# Designing a minibinder against LivF

The target is the high-affinity branched-chain amino acid transport ATP-binding protein LivF, from Pseudomonadota.

Target sequence: MAEGLVMVPEGRGVFARMTITENLLMGAYTRKDKAGIQADIERMFGIFPRLKERKDQLAGTMSGGQQQMLAMARALMSQPKVLLLDEPSMGLSPIMVDKIFEVVSDVYALGVTMVLVEQNASRALALADRGYVMESGIITMTGPGQTLLSDPRVRAAYLGE

Starting binder: PEDYTLEELIEAYREALDALVEEDRREGVPVHVVINSGGPARSRLDPDGSESQRIIERLLWAIAGIQEHLDREERERRRAAQ

Structure prediction before any mutation:
Amino acid sequence: MAEGLVMVPEGRGVFARMTITENLLMGAYTRKDKAGIQADIERMFGIFPRLKERKDQLAGTMSGGQQQMLAMARALMSQPKVLLLDEPSMGLSPIMVDKIFEVVSDVYALGVTMVLVEQNASRALALADRGYVMESGIITMTGPGQTLLSDPRVRAAYLGE
Amino acid sequence: PEDYTLEELIEAYREALDALVEEDRREGVPVHVVINSGGPARSRLDPDGSESQRIIERLLWAIAGIQEHLDREERERRRAAQ
Repeated sequence: MAEGLVMVPEGRGVFARMTITENLLMGAYTRKDKAGIQADIERMFGIFPRLKERKDQLAGTMSGGQQQMLAMARALMSQPKVLLLDEPSMGLSPIMVDKIFEVVSDVYALGVTMVLVEQNASRALALADRGYVMESGIITMTGPGQTLLSDPRVRAAYLGE
Repeated sequence: PEDYTLEELIEAYREALDALVEEDRREGVPVHVVINSGGPARSRLDPDGSESQRIIERLLWAIAGIQEHLDREERERRRAAQ
């Protein structure tokens, strides 16, 4: 039985004409536990304090990095067992990239298994319990993230060395 | 993935997802990172891979196949609307 996977696509996919709070509530669409939904909104505001500051703002008026944060928070409102992040840092400023990877650590603490697909090896592999290098659609290398970061093949091909 | 129906790919996706959740429950909640240098997943098996590698391969392969089917359907809809 496939339960609890939520994909966060690279396109972000927020409801631009809804507020931030309304977007979060749409992530809980299938849930019936009102007190639990409200508690999870507060938890999202703790993880993403910039969303709390703008909770009544329309999502479409936010920057691309803030919209990516909202998409992640909305995905988490469904209480997923697996969160798939499809190139979440693509097109974001270095500061927003840092924030994305900080959030990954917080999401891990919630007990959510994560599959993170990225092109930027240095930041993503540093977080990986298990890393996989995929070339032309085929996984060619696998191992703990720190092991892959020290591998001469990875360093030559993916880390600029 | 062209060799499979959308229904077969969805089933493979669900099976891989269930396996991933079950494996991670036993061993904790790990972070899996896929460094993708280009192209959608094409291989679904590596006989030398770990259990986690095989599950991730199948998951990504099925997702890519599902996406390809949906993209093909969208292209056909656009042509039919001309």

All structures and binding effects here are computed predictions, not laboratory measurements.

## P30R+V31L

Problem: What does P30R+V31L do where the binder's loop enters its strand?

Solution: It is expected to enhance affinity and becomes the baseline, the design to beat. Pro30 only rests against target Asp129, whereas Arg30 reaches target Tyr108, Gly111 and Val112 and adds backbone pairing with Met114. Leu31 retains valine's backbone bonds and gains packing with target Tyr108, Met114, Leu127 and Ala128. Either change could supply the benefit.

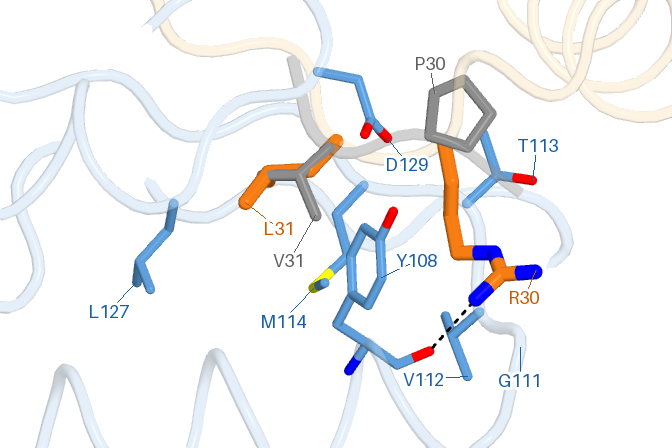
P30R+V31L, with old side chains gray, new ones orange, and target residues including Tyr108, Met114 and Leu127 blue. Only one of the repeated predictions is pictured each time, with dashes for its possible hydrogen bonds; a bond that most other predictions lack is treated as absent in the text.

## S37N

Problem: How does S37N fare at the strand's other end?

Solution: Predicted affinity hardly moves, so the baseline stands. Asn37 keeps backbone pairing with target Met114 but trades serine's additional hydrogen bond there for packing against target Glu135, perhaps an even exchange.

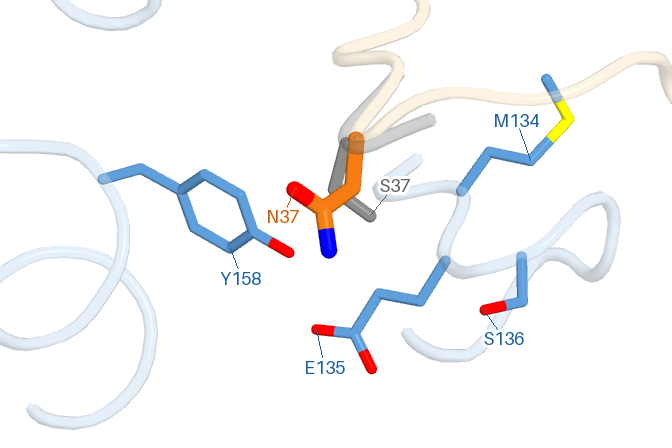
S37N beside target Met134, Glu135 and Tyr158.

## G28Y

Problem: What follows from G28Y in the loop before the strand?

Solution: The mutant is computed to be strongly unfavorable and is dropped. Gly28 only grazes target Asp129, and with tyrosine no reliable bound arrangement emerges. The loop may need a backbone shape that glycine adopts more easily.

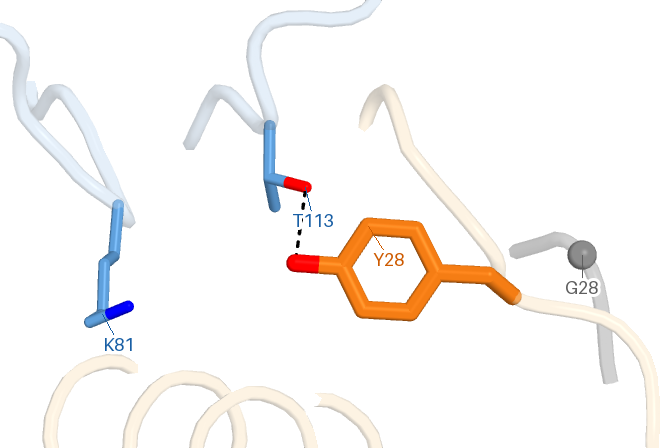
G28Y with target Lys81 and Thr113.

## P40E

Problem: Does P40E matter in the loop after the strand?

Solution: It is computed to be neutral, and proline stays. Both residues merely brush target Gly137, so the new charge probably has little to act on.

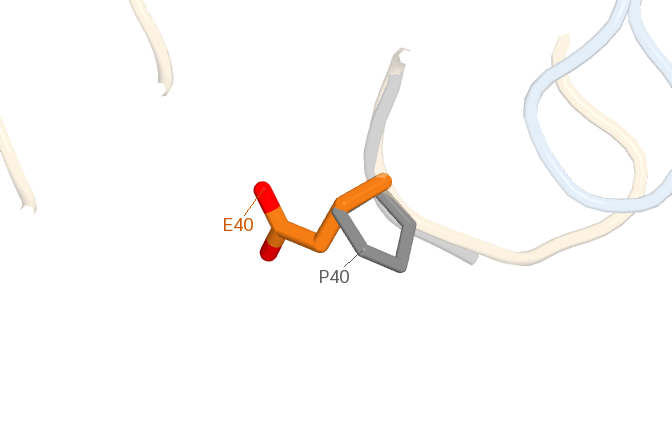
P40E, with no target residue near enough to draw.

## D24E+V33M

Problem: D24E+V33M lengthens side chains in the first helix and the strand. What results?

Solution: The pair is expected to reduce affinity and is discarded. Glu24 keeps the hydrogen bond to target Thr113 but loses the packing. Met33 gives up target Ala128 and extends toward Glu118 and Ala121. Either longer residue may fit less snugly.

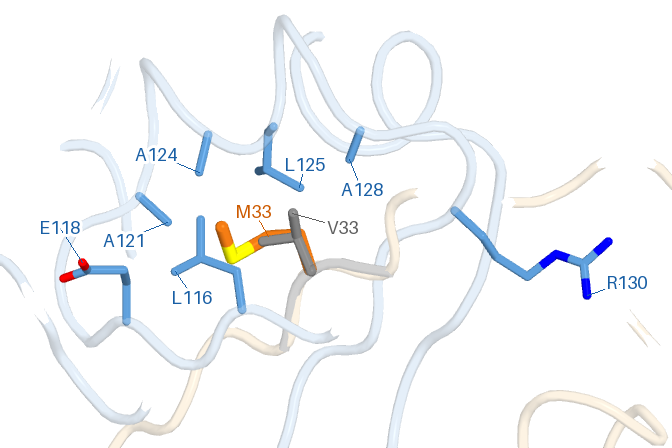
V33M among target Leu116, Glu118, Ala121 and Ala128.

## S43P

Problem: What happens with S43P in the loop after the strand?

Solution: This change is computed to be favorable and joins the baseline. Ser43 has no lasting contact, while Pro43 lies against target Met134, and the backbone bond to target Gly137 shifts from binder Arg42 to Arg44. Proline plausibly stiffens the loop while offering methionine a nonpolar surface.

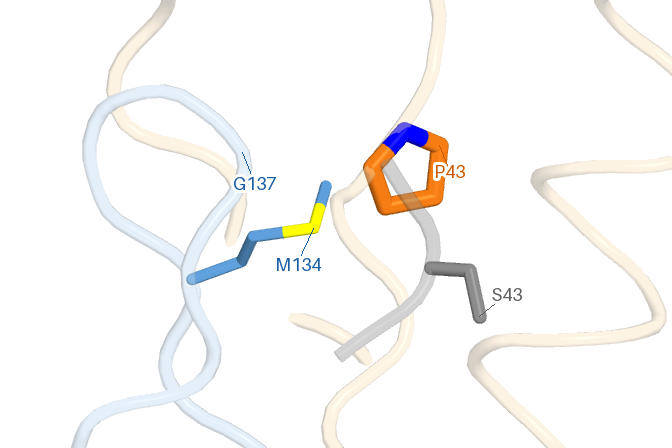
S43P near target Met134 and Gly137, with the old binder overlaid on the new pose.

## L59K

Problem: How does L59K in the second helix affect binding?

Solution: It is expected to reduce affinity sharply, so leucine remains. Leu59 scarcely reaches target Val115, whereas Lys59 presses against target Met7 and Leu84. Burying a charge among these nonpolar residues probably costs more than the added contact repays.

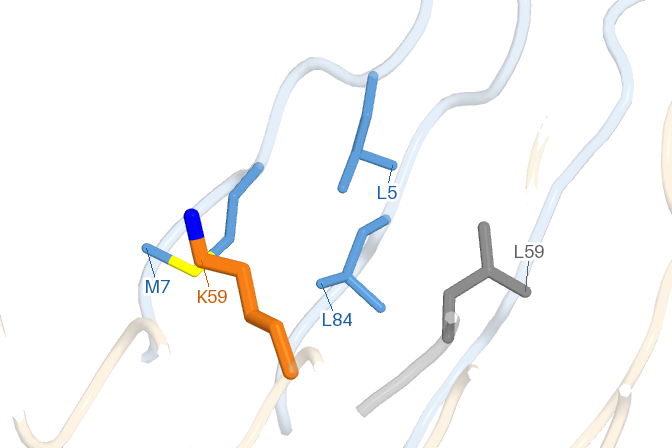
L59K near target Leu5, Met7 and Leu84, with the old binder overlaid on the new pose.

## V21D+L31A+P40A

Problem: What does V21D+L31A+P40A do across helix, strand and loop?

Solution: Computed to be unfavorable, the mutant is set aside. Asp21 loses valine's packing against target Lys81, despite their opposite charges. Ala31 keeps its backbone bonds but no longer reaches target Met114 or Leu127. Binder position 40 stays unengaged, making the other changes likelier causes.

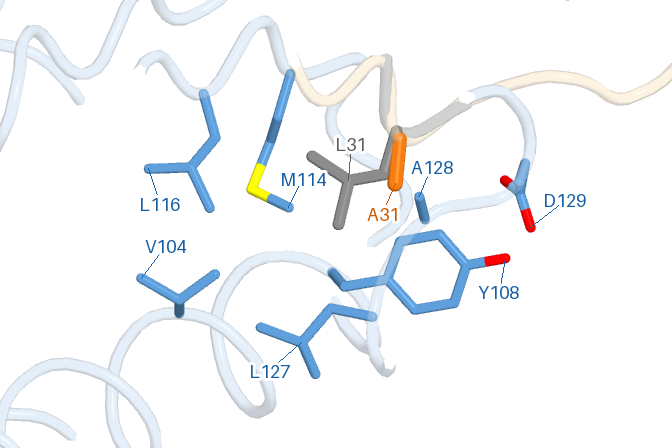
L31A with target Tyr108, Met114 and Leu127.

## S52A

Problem: S52A removes a hydroxyl from the second helix. Does it matter?

Solution: Affinity is expected to stay about level, and the baseline holds. Alanine sits against target Arg130 as serine does, suggesting the hydroxyl adds little here.

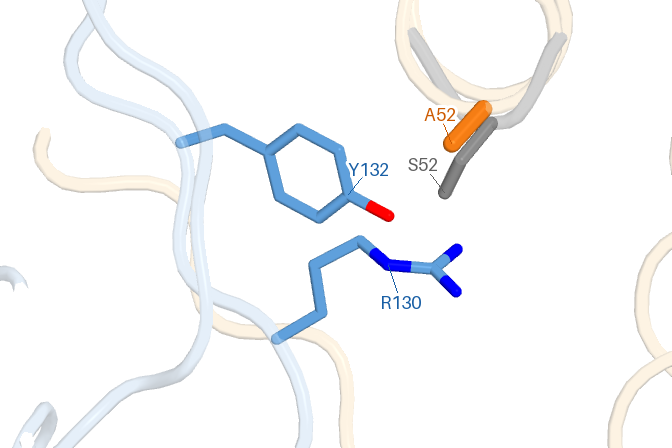
S52A beside target Arg130 and Tyr132.

## I35D

Problem: What comes of placing a charge in the strand with I35D?

Solution: The computed effect is roughly neutral, and isoleucine stays. Asp35 keeps backbone pairing with target Tyr132 and Met134 but exchanges target Leu125 and Tyr158 for Val133. Binder Ser37 also loses contacts. These losses leave the tolerance unexplained.

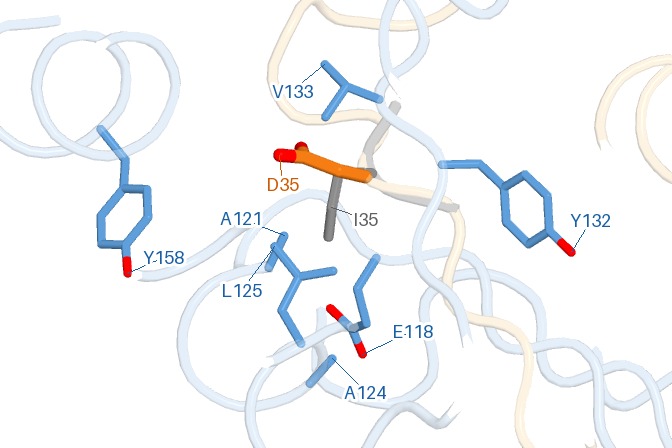
I35D among target Ala121, Leu125, Val133 and Tyr158.

## A41L

Problem: How does A41L fare in the loop after the strand?

Solution: Leucine is expected to enhance affinity and is carried forward. Ala41 has no persistent partner, while Leu41 reaches target Val117. The larger side chain probably covers nonpolar surface that alanine leaves open.

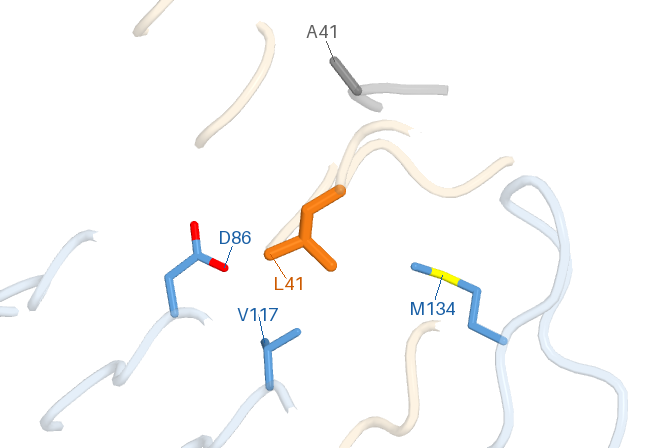
A41L near target Asp86, Val117 and Met134, with the old binder overlaid on the new pose.

## R14F+I35V

Problem: What does R14F+I35V do in the first helix and strand?

Solution: Little change in affinity is predicted, and neither is adopted. Phe14 forfeits arginine's salt bridge to target Glu3, while Val35 retains isoleucine's contacts with target Ala121, Leu125 and Tyr158. The bridge may contribute little.

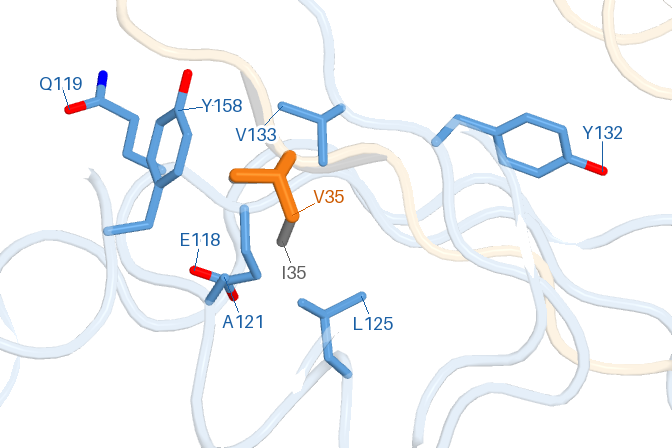
I35V among target Ala121, Leu125 and Tyr158.

## V33I+Q53H

Problem: How do the strand and second helix respond to V33I+Q53H?

Solution: The pair is computed to be highly unfavorable and is dropped. Ile33 keeps valine's partners, and His53 touches target Thr142 in place of Ile139. Binder Asn36 and Ser37 each lose an interaction with target Met134. Extra bulk might disturb the strand, but the contacts do not clearly explain so large an effect.

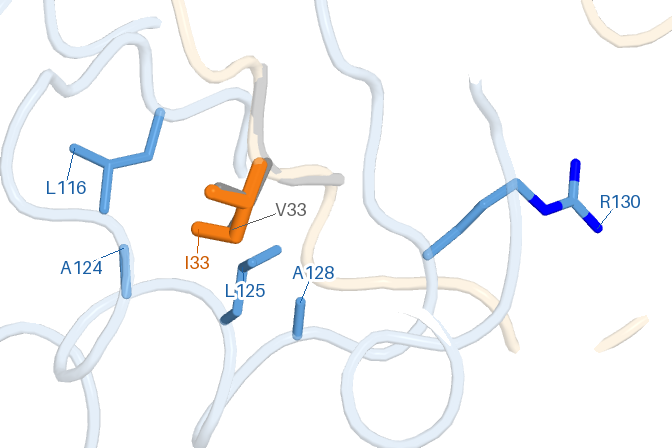
V33I among target Leu116, Ala124, Leu125 and Ala128.

## R14K+D24T+L41Y

Problem: R14K+D24T+L41Y alters the first helix and the loop after the strand. What follows?

Solution: Together they are expected to reduce affinity, leaving the baseline intact. Lys14 loses the salt bridge to target Glu3, and Thr24 the hydrogen bond to target Thr113. Tyr41 meets target Asp86 instead of nonpolar Val117. Their separate costs are unknown.

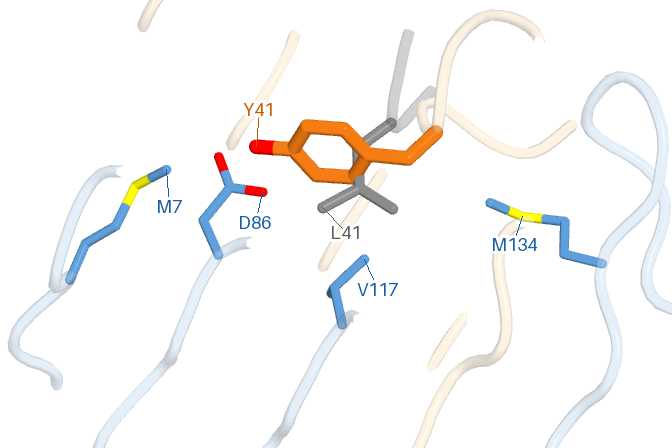
L41Y with target Met7, Asp86 and Val117.

## Y13K+I63Y

Problem: What does Y13K+I63Y do, with a change in each helix?

Solution: The mutant is computed to be favorable and becomes the baseline. Both original residues touch target Leu5. Lys13 has no stable contact here, while Tyr63 lies against target Leu84 and hydrogen-bonds to Asp86. A ring bearing a hydroxyl seems suited to this mixed surface, although neither change is tested alone.

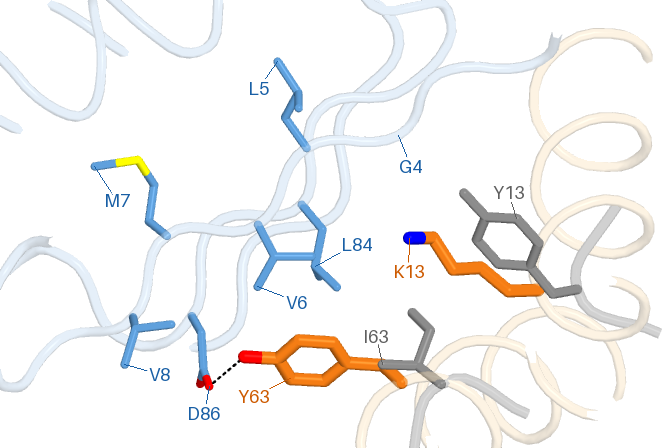
Y13K+I63Y with target Leu5, Leu84 and Asp86.

## L17S+E23Y+S37I

Problem: How does L17S+E23Y+S37I fare in the first helix and strand?

Solution: The combination is expected to enhance affinity, and all three are kept. Ser17 still touches target Val82, and Tyr23 replaces a salt bridge to target Arg130 with packing. Ile37 loses serine's side-chain hydrogen bonds but stays against target Tyr158 and adds backbone pairing with Ser136. Longer pairing may help, though no change is isolated.

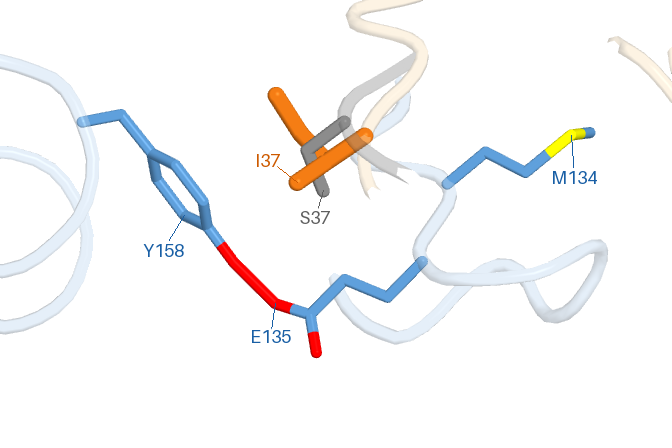
S37I beside target Met134, Glu135 and Tyr158.

## S17A+E57N

Problem: What does S17A+E57N do across the two helices?

Solution: It is computed to make little difference and is not adopted. Ala17 adds target Leu5 to its contact with Val82, while Asn57 largely withdraws from target Ile139. The effects may cancel, or both may be small.

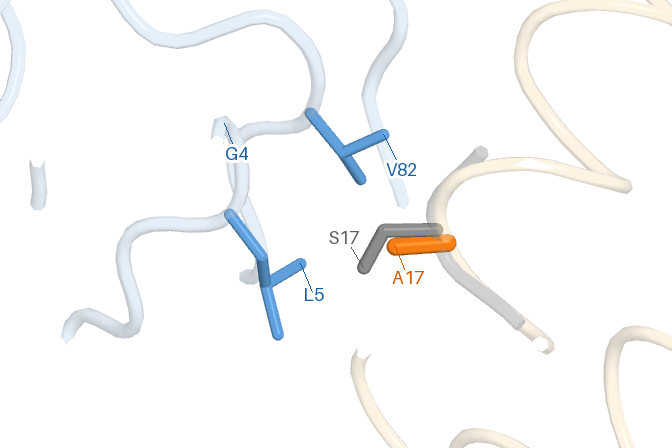
S17A near target Gly4, Leu5 and Val82.

## The resulting design

The best design carries P30R+V31L, S43P, A41L, Y13K+I63Y and L17S+E23Y+S37I. It is computed to be far more favorable than the start, with a confidently predicted interface.

Final binder: PEDYTLEELIEAKREASDALVEYDRREGVRLHVVINIGGPLRPRLDPDGSESQRIIERLLWAYAGIQEHLDREERERRRAAQ

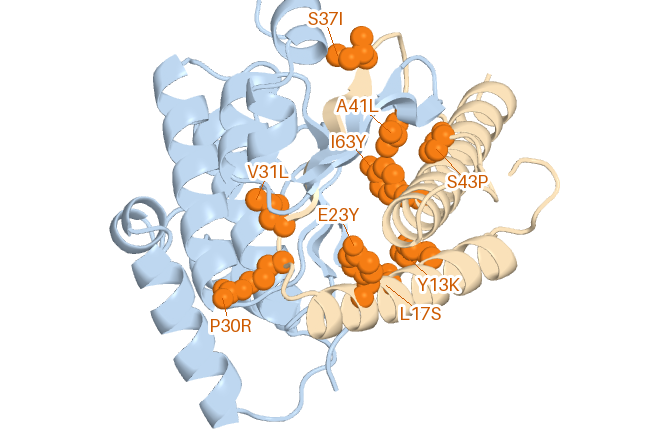
The final complex, with the target pale blue, the binder pale orange and changed side chains as orange spheres.

## What LivF wants from a binder

The predictions favor a binder strand, residues 31 to 37, whose backbone pairs with target Met114 to Glu118 on one side and Asp129 to Ser136 on the other. Its preferred side chains are largely nonpolar: Leu31 following Arg30, compact Val33, and Ile37 in the combination tested. Binder position 35 is more forgiving.

Around that strand, the clearest predicted gains come from nonpolar loop residues, Leu41 against target Val117 and Pro43 against target Met134. The favored helices offer hydrogen bonds from Asp24 to target Thr113 and from Tyr63 to target Asp86.

The predictions argue most directly against tyrosine at binder position 28 and lysine at 59. Enlarging Val33, shrinking Leu31, or replacing Val21, Asp24 or Leu41 also looks risky, though that evidence comes from combined changes.